# Reading an antibody interface on the Spo0A C-terminal domain

A histidine at the end of a helix marks this site, which also offers hydrophobic side chains and several charged ones. The target is the C-terminal region of sporulation initiation factor Spo0A from Eubacteriales, and the binder is an antibody Fv. Nothing here was measured: every structure and outcome is a prediction.

Target sequence: MSMRNIYRKIAKEHGITASEVKREMQGAIDYVYNKIDKSESEKIMQESIPRKGGIPTTEEFIKSLAHKIKR

Starting design: VH: QVQLVQSGAEVKKPGASVKVSCKAFGYIFLFYYIHWVRQAPGQGLEWVGWIIPLSGDTRYAQKFQGRVTMTRDTSISTAYMELSRLRSDDTAVYYCARSLVKKSPIMFDYWGQGTMVTVSS VL: DIQMTQSPSSVSASVGDRVTIACQASQSIRSSLNWYQQRPGKAPQLLIYKASNLRSGVPSRFSGSGSGTDFTLTINSLQPEDFATYYCQQYYSYPLTFGGGTKLEIK

Here is the predicted structure of the unmutated complex.
């Protein structure tokens, strides 16, 4: 899966740059992982996403979801 | 192919509740707001609120505060809107629509087909 | 709440005509305005975002202009498939609000 192609497609659909798409997606992930009030299902989903750091990159997050969706 | 598919028409009595579903296809559900917009027969469009599927966070128009609840099930890419204490002026087609989760413009680029909710005594 | 006022409420025009639909906000919304087309029995479809940007796939005969409080949607060389109701929508502040709509009828 090419993250570059994903960003470019969304960027074209919304009239913004691929860099802006990447930043906005990462910002959304950062927000969700850092918020304090989380449901139990939200905690379980977040814990299931493989990542090298404390918060997944957009690539890590999307790759994990692509595996789950295909099942 | 981006698609939002809504549940079927509902007929309700005043005082009841209704729950409408909106199933998303062809895109990453978690990165798009799901908005709910209603349209009374022969009338214009009225925004009800949104949910962020990634976080579950919601915002409701003040008019609906206390009567509307928006939820989602991320495992089946489905959003829900429940409206309680129905009255006849809640009769409308209820649409779901998406917008990208970001600071920039809120635009509804894809809409569900609509769900007619009829409230009659 | 920001009130959006559309005019006219309906308009009749012939194929090939130029049609202009107006939308006025009760306070400045800068350029935070979208336009939608709704055909009978169908959900609305996005035409224009941020006042003047055409959505990909929308014919170039559609254009939007304006900023602040006064906005217009223009259809050049009207086609039969343009029969619909047109709505403006502001996203400057919550709640998001729509204009009352303009019904376009072809003579």
């Amino acid at each position: 899966m090419s993250m570059r192609n994903i960003y470019r497609k969304i960027a074209k659909e919304h009239g913004i740059t691929a860099s802006e798409v990447k930043r906005e997606m990462q910002g959304a992930i950062d927000y969700v992982y850092n918020k304090i009030d989380k449901s139990e299902s939200e905690k379980i989903m977040q814990e299931s996403i493989p990542r090298k750091g404390g918060i997944p990159t957009t690539e890590e997050f999307i790759k994990s979801l692509a595996h789950k969706i295909k099942r | 192919q981006v698609q939002l598919v809504q549940s079927g028409a509902e007929v309700k009595k005043p005082g009841a509740s209704v729950k409408v579903s909106c199933k998303a296809f062809g895109y990453i559900f978690l990165f798009y707001y799901i908005h709910w917009v209603r349209q009374a027969p022969g009338q214009g469009l009225e925004w009800v609120g949104w949910i962020i599927p990634l976080s579950g966070d919601t915002r409701y128009a003040q008019k609906f505060q206390g009567r509307v609840t928006m939820t989602r099930d991320t495992s089946i890419s489905t959003a829900y809107m429940e409206l309680s204490r129905l009255r006849s002026d809640d009769t409308a087609v209820y649409y779901c629509a998406r917008s990208l989760v970001k600071k920039s413009p809120i635009m509804f680029d894809y809409w569900g087909q609509g769900t007619m909710v009829t409230v009659s005594s | 709440d920001i009130q959006m006022t559309q005019s006219p409420s309906s308009v009749s025009a012939s194929v090939g005509d130029r049609v202009t639909i107006a939308c006025q906000a009760s306070q400045s919304i800068r350029s935070s305005l979208n336009w939608y087309q709704q055909r009978p029995g169908k959900a609305p479809q996005l035409l224009i975002y941020k006042a003047s940007n055409l959505r990909s796939g929308v014919p170039s005969r559609f254009s939007g202009s304006g900023s602040g409080t006064d906005f217009t949607l223009t259809i050049n060389s009207l086609q039969p498939e343009d029969f619909a109701t047109y709505y403006c929508q502001q996203y400057y502040s919550y709640p998001l609000t729509f204009g009352g709509g303009t019904k376009l009828e072809i003579k």

Binder residues carry H: for the heavy chain or L: for the light chain, and target residues have no prefix. Numbering runs sequentially along each chain, without an antibody numbering scheme. Each variant is compared with the working design, meaning the best one so far.

## 1. H:L100F

H:Leu100, in CDR-H3, rests against the target's Ile10 and His14. The variant is predicted to gain a great deal of affinity and becomes the working design.

The phenylalanine keeps both partners and also reaches Val21, Glu24 and Met25. Elsewhere, H:Ile28 picks up Ile6 and H:Lys102 picks up Glu20. The larger ring probably fills a hollow that leucine only partly occupies.

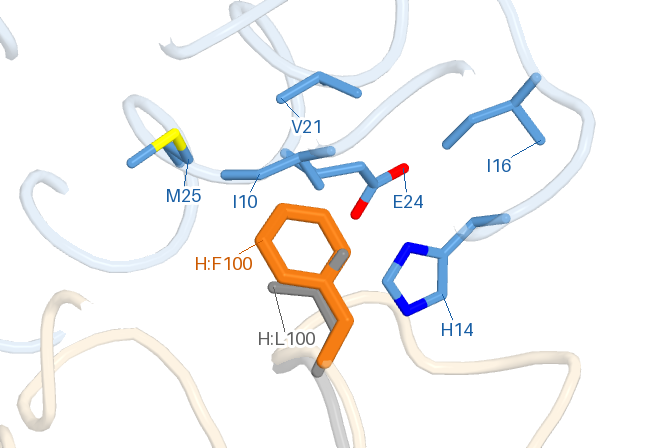
H:L100F beside Ile10, His14, Val21 and Met25, with the old side chain gray, the new one orange and target residues blue. Throughout, dashed lines are the polar contacts of just the one model drawn; only those that persist from model to model count as bonds in the text.

## 2. H:F31L/H:L54K

H:Phe31 in CDR-H1 lies against Met25, Ile29, Phe61 and Ile62, while H:Leu54 in CDR-H2 covers Ala28, Ile29, Val32 and Phe61. The predicted verdict is a severely impaired binder, and the pair is set aside.

No reliable bound arrangement emerges. Shrinking a ring and bringing a charge onto a hydrophobic patch could each be costly, but their effects cannot be separated here.

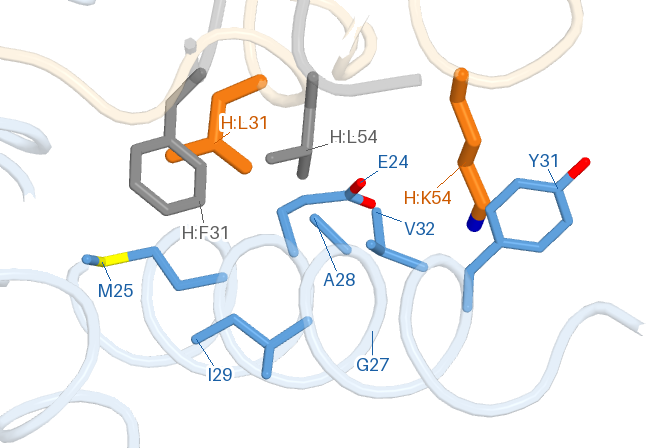
H:F31L/H:L54K near Met25, Ala28, Ile29 and Val32.

## 3. H:F100D

Aspartate replaces the ring that spans Ile10, His14, Val21, Glu24 and Met25. The modelled hold on the target is far looser, so phenylalanine stays.

The binder cannot be placed with confidence. A short carboxylate would likely leave the hollow unfilled, pay to shed its water and repel Glu24.

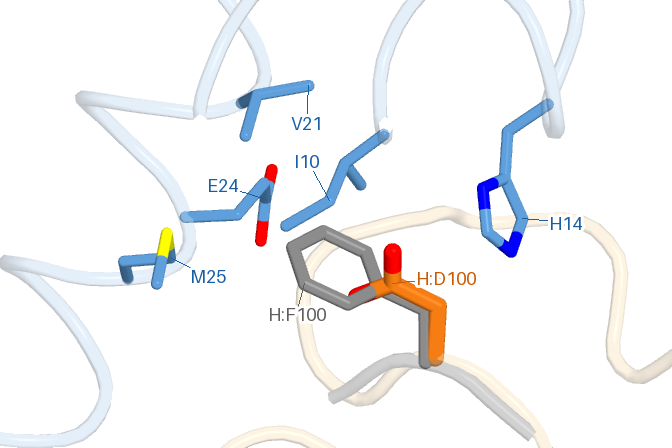
H:F100D laid onto the working design's pose, with Ile10, His14, Val21, Glu24 and Met25.

## 4. H:F100S

Consider serine, small and uncharged, in place of that same ring. Predicted affinity is sharply lowered, and the working design stands.

Again the pose is uncertain. Because a neutral residue also does badly, charge alone is unlikely to explain the aspartate result. Taken together, the residues tried here suggest a need for hydrophobic bulk.

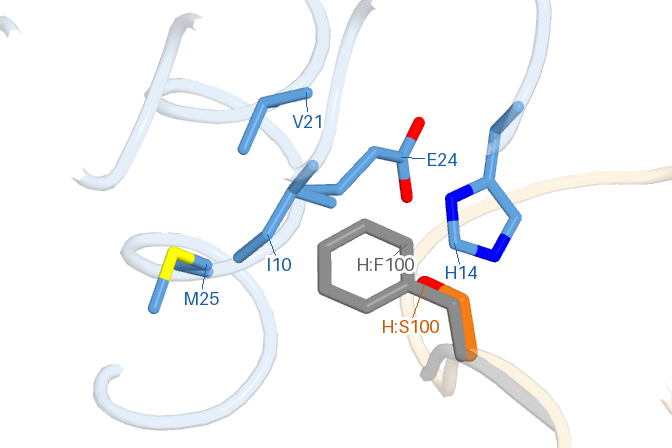
H:F100S laid onto the working design's pose, among Ile10, His14, Val21, Glu24 and Met25.

## 5. H:S55T

H:Ser55 in CDR-H2 only grazes Val32, Lys35 and Glu42. The threonine variant is expected to lose much affinity and is dropped.

Threonine settles against Tyr31 and Val32, so the contacts do not explain the loss. Its branched side chain may suit the loop's backbone shape poorly.

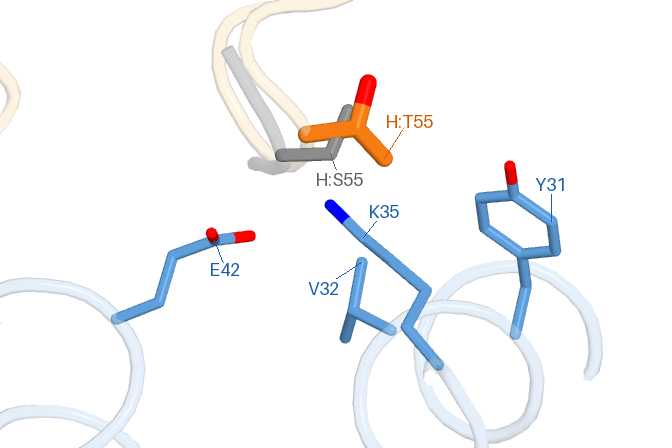
H:S55T with Tyr31, Val32, Lys35 and Glu42.

## 6. H:K102S

H:Lys102 in CDR-H3 runs along Ile16, Glu20 and Glu24, forming a salt bridge with Glu20. The computed verdict is a roughly equivalent binder, and lysine is retained.

Serine touches only Glu24. The H:Arg98 salt bridge to Glu13 and the H:Ile28 contact with Ile6 also disappear, while H:Asp57 gains packing with Tyr31, H:Phe100 with Ile16 and L:Tyr49 with Gly15. These shifts may cancel, and exposed salt bridges often contribute little because water competes for both charges.

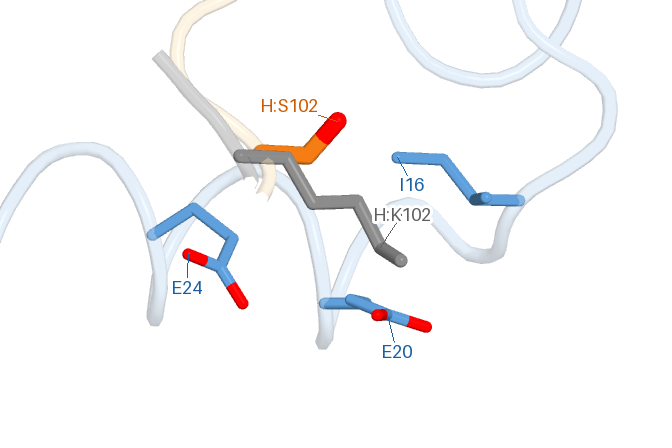
H:K102S alongside Ile16, Glu20 and Glu24.

## 7. H:I28L/H:I52L

H:Ile28 in CDR-H1 touches Ile6 and Ile62, whereas H:Ile52 in CDR-H2 has no consistent target partner. The predicted hold is tighter, and both substitutions enter the working design.

H:Leu28 merely brushes Ile6, Met25 and Ile62, H:Leu52 still lacks a partner, and H:Asp57 gains packing against Tyr31. The contacts offer little explanation. Moving the side-chain branch points may let the loops settle better, but neither substitution can be credited alone.

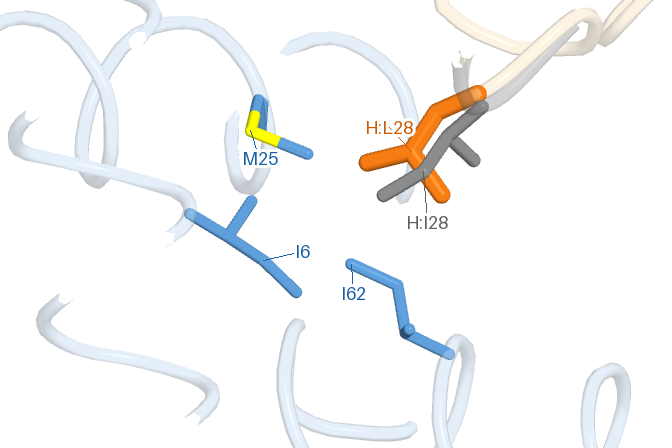
H:I28L near Ile6, Met25 and Ile62.

## 8. L:R30S

Consider L:Arg30 in CDR-L1, which makes no lasting contact with the target. With serine there, predicted affinity is essentially neither raised nor lowered, and arginine stays.

Serine makes no lasting contact either, as one would expect for a position outside the interface.

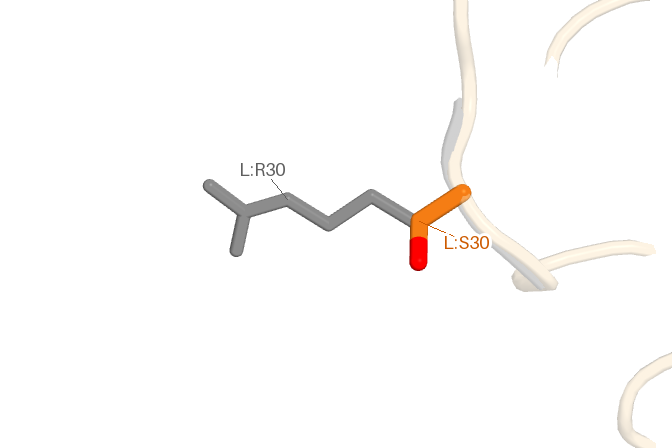
L:R30S, with no target residue close enough to draw.

## 9. H:K102L/L:P95S

H:Lys102 pairs with Glu20 and leans on Ile16 and Glu24, while L:Pro95 in CDR-L3 has no regular target contact. The variant is predicted to keep about the same affinity and is not adopted.

Leucine touches His14, Ile16 and Glu24, L:Ser95 finds no partner, and H:Val101 loses Glu24. Together with the earlier serine, this suggests that H:102 can do without its charge.

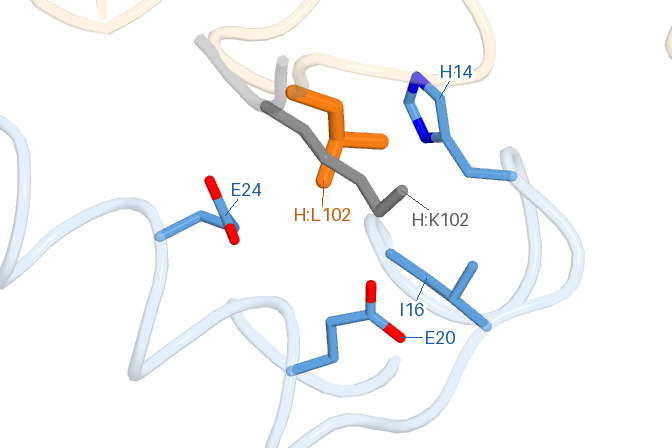
H:K102L with His14, Ile16, Glu20 and Glu24.

## 10. H:F31W/H:V101M

H:Phe31 sits among Met25, Ile29, Phe61 and Ile62, and H:Val101 in CDR-H3 touches Glu24. The prediction is an impaired binder, so neither substitution is kept.

Tryptophan retains those partners, adds Thr58 and hydrogen bonds to the Met25 backbone. Methionine reaches Ala28 as well as Glu24. H:Tyr32 gains His14, while H:Asp57 loses its packing against Tyr31. The added contacts do not account for the decline, although either larger side chain could strain an already snug fit.

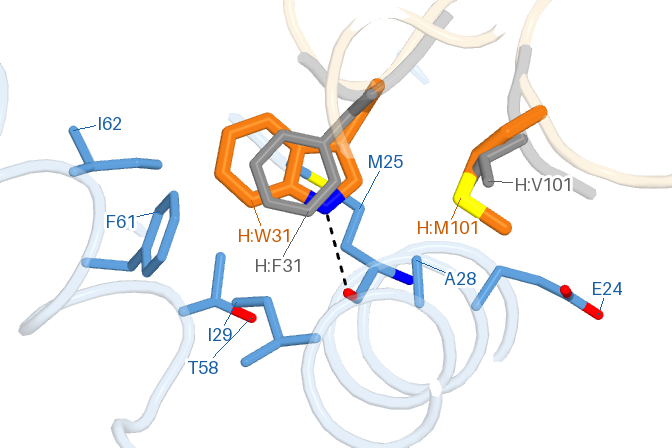
H:F31W/H:V101M among Glu24, Met25, Ala28, Thr58 and Phe61.

## 11. H:L54F/H:M107Y

H:Leu54 now covers Ala28, Val32 and Phe61, and H:Met107 in CDR-H3 rests on His14. The modelled hold is looser, leaving the working design unchanged.

Phenylalanine adds Ile29, and tyrosine hydrogen bonds to both the side chain and backbone of His14. H:Tyr32 also bonds to His14, but H:Lys102 loses Glu20. With contacts mostly gained, the cause is unclear. Crowding by one or both rings is possible.

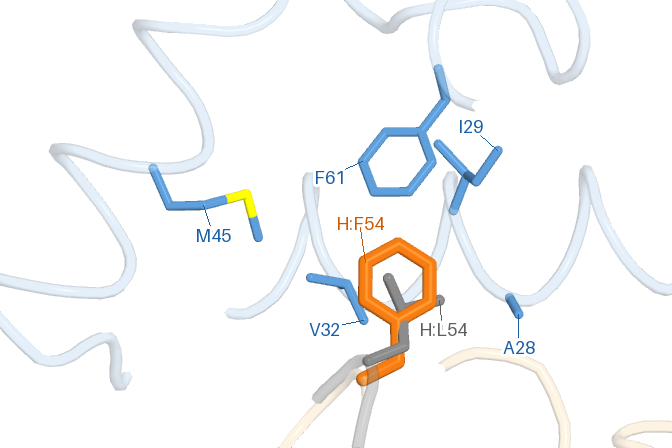
H:L54F beside Ala28, Ile29, Val32 and Phe61.

## 12. H:R98F

Consider phenylalanine at the base of CDR-H3, where H:Arg98 forms a salt bridge with Glu13. Computed affinity is greatly lowered, so arginine remains.

The ring finds no steady target partner. Other contacts shift: H:Asp109 gains a hydrogen bond to His14, while H:Asp57, H:Val101 and H:Lys102 each lose some packing. Variant 6 gives up the same salt bridge without a net penalty, so arginine probably does more, perhaps supporting the loop or offsetting the charge of H:Asp109 near Glu13.

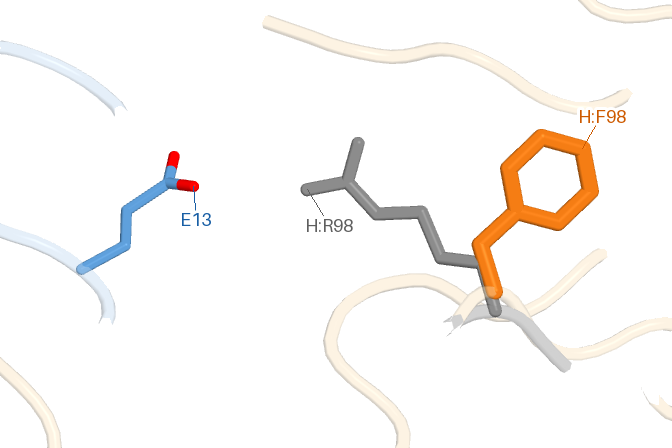
H:R98F with Glu13.

## 13. H:F31Y/H:D57Q

H:Phe31 occupies its patch around Met25 and Phe61. H:Asp57 in CDR-H2 touches and hydrogen bonds to Tyr31, and forms a salt bridge with Lys35. The variant is predicted to lose affinity heavily and is discarded.

Tyrosine keeps the ring's contacts, but glutamine only skims the target's Tyr31. The H:Ser55 backbone hydrogen bond with Lys35 also goes, and H:Phe100 loses Val21. The broken polar network, a hydroxyl forced into hydrophobic surroundings, or both could be responsible.

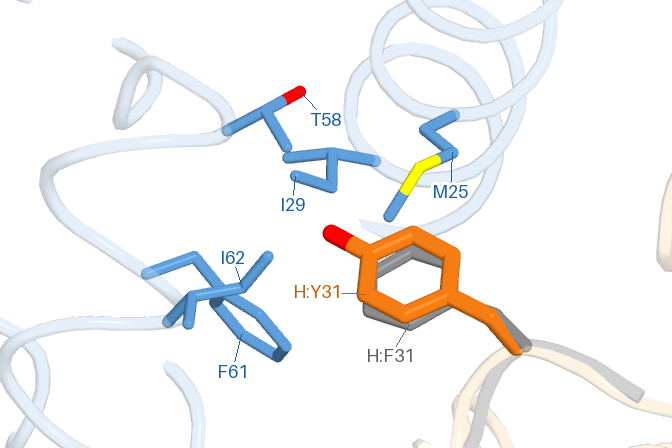
H:F31Y among Met25, Ile29, Phe61 and Ile62.

## 14. H:P105L

H:Pro105 in CDR-H3 has no persistent contact with the target. The predicted verdict is an improved binder, and leucine joins the working design.

Leucine reaches His14, and H:Phe100 regains Glu24. H:Lys102 adds a salt bridge to Glu24 while giving up packing against Glu20. The benefit may come from covering the histidine, from freeing the backbone of proline's constraint, or from both.

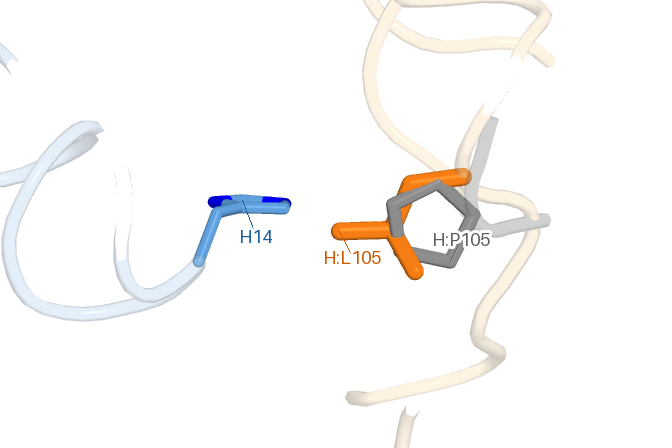
H:P105L with His14.

## 15. H:L52N/H:K102R

H:Leu52 has no steady target partner, while H:Lys102 touches Ile16 and Glu24 and forms salt bridges with Glu20 and Glu24. The computed hold is looser, and the pair is left behind.

Asparagine makes no steady contact. Arginine keeps the packing but neither salt bridge, and H:Val101 loses Glu24. Since H:102 tolerates uncharged residues in earlier variants, a disturbance of CDR-H2 by asparagine is plausible, though it is not tested separately.

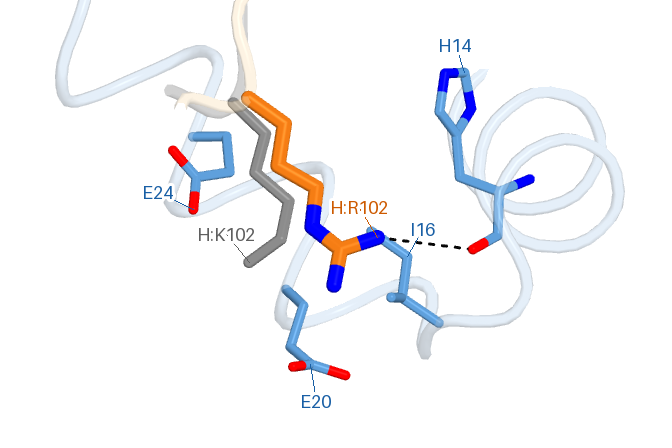
H:K102R near His14, Ile16, Glu20 and Glu24.

## 16. H:M107Q

Consider glutamine, similar in length but polar, where H:Met107 lies against His14. Predicted affinity stays about level, and methionine is kept.

Glutamine hydrogen bonds to the His14 side chain and backbone, and H:Tyr32 bonds to His14 too. Meanwhile H:Leu105 loses His14, and H:Lys102 loses Ile16 and its Glu24 salt bridge. The new bonds may simply repay the lost contacts and the cost of displacing water.

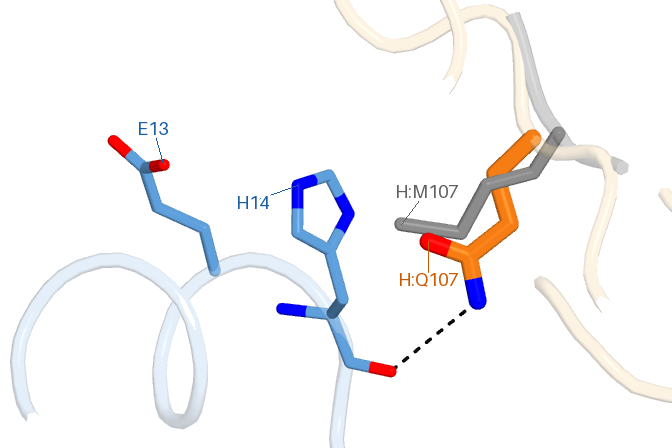
H:M107Q beside Glu13 and His14.

## 17. H:F31R

Arginine replaces the ring nestled against Met25, Ile29, Phe61 and Ile62. The variant is expected to lose a great deal of affinity, so phenylalanine stays.

The model gives no trustworthy pose. The likely difficulty is burying a strongly hydrated positive charge among side chains that cannot compensate for it.

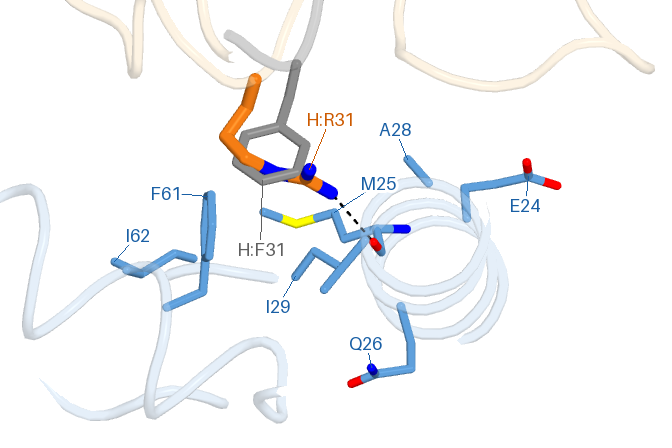
H:F31R with Met25, Ile29, Phe61 and Ile62.

## What the predictions favor

The best design carries H:I28L/H:I52L/H:L100F/H:P105L and is predicted to bind far better than the start.

Final design: VH: QVQLVQSGAEVKKPGASVKVSCKAFGYLFLFYYIHWVRQAPGQGLEWVGWILPLSGDTRYAQKFQGRVTMTRDTSISTAYMELSRLRSDDTAVYYCARSFVKKSLIMFDYWGQGTMVTVSS VL: DIQMTQSPSSVSASVGDRVTIACQASQSIRSSLNWYQQRPGKAPQLLIYKASNLRSGVPSRFSGSGSGTDFTLTINSLQPEDFATYYCQQYYSYPLTFGGGTKLEIK

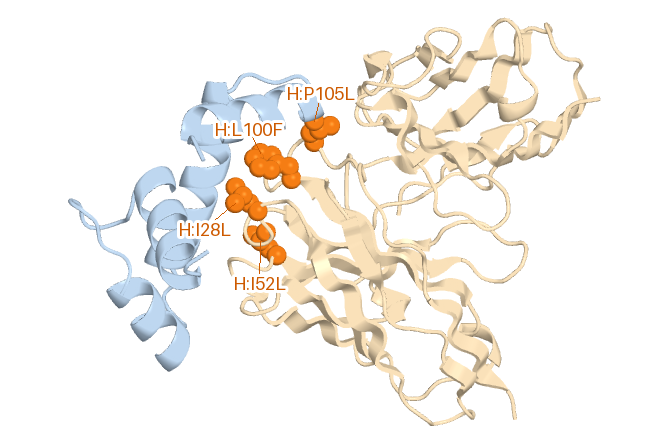
The whole final complex, with the target pale blue, the binder pale orange and side chains that differ from the start as orange spheres.

The predictions favor a heavy-chain interface built on hydrophobic anchors. Phenylalanine at H:100 spans Ile10, His14, Val21 and Met25. Phenylalanine at H:31, flanked by H:Leu30 and H:Leu54, covers the patch around Phe61. Every variant altering H:31 fares worse, although only arginine is tested alone.

Around these anchors, they favor arginine at H:98 facing Glu13, serine at H:55 and probably aspartate at H:57 near Tyr31 and Lys35, and leucine at H:105 against His14. Leucines at H:28 and H:52 help as a pair. There is more freedom at H:102 and L:30, and H:107 accepts methionine or glutamine.

The choices to avoid are small polar residues at H:100, the charged replacements tried at either anchor, threonine at H:55 and phenylalanine at H:98. Extra bulk around the Phe61 patch also deserves caution, since added contacts there do not translate into better predicted affinity.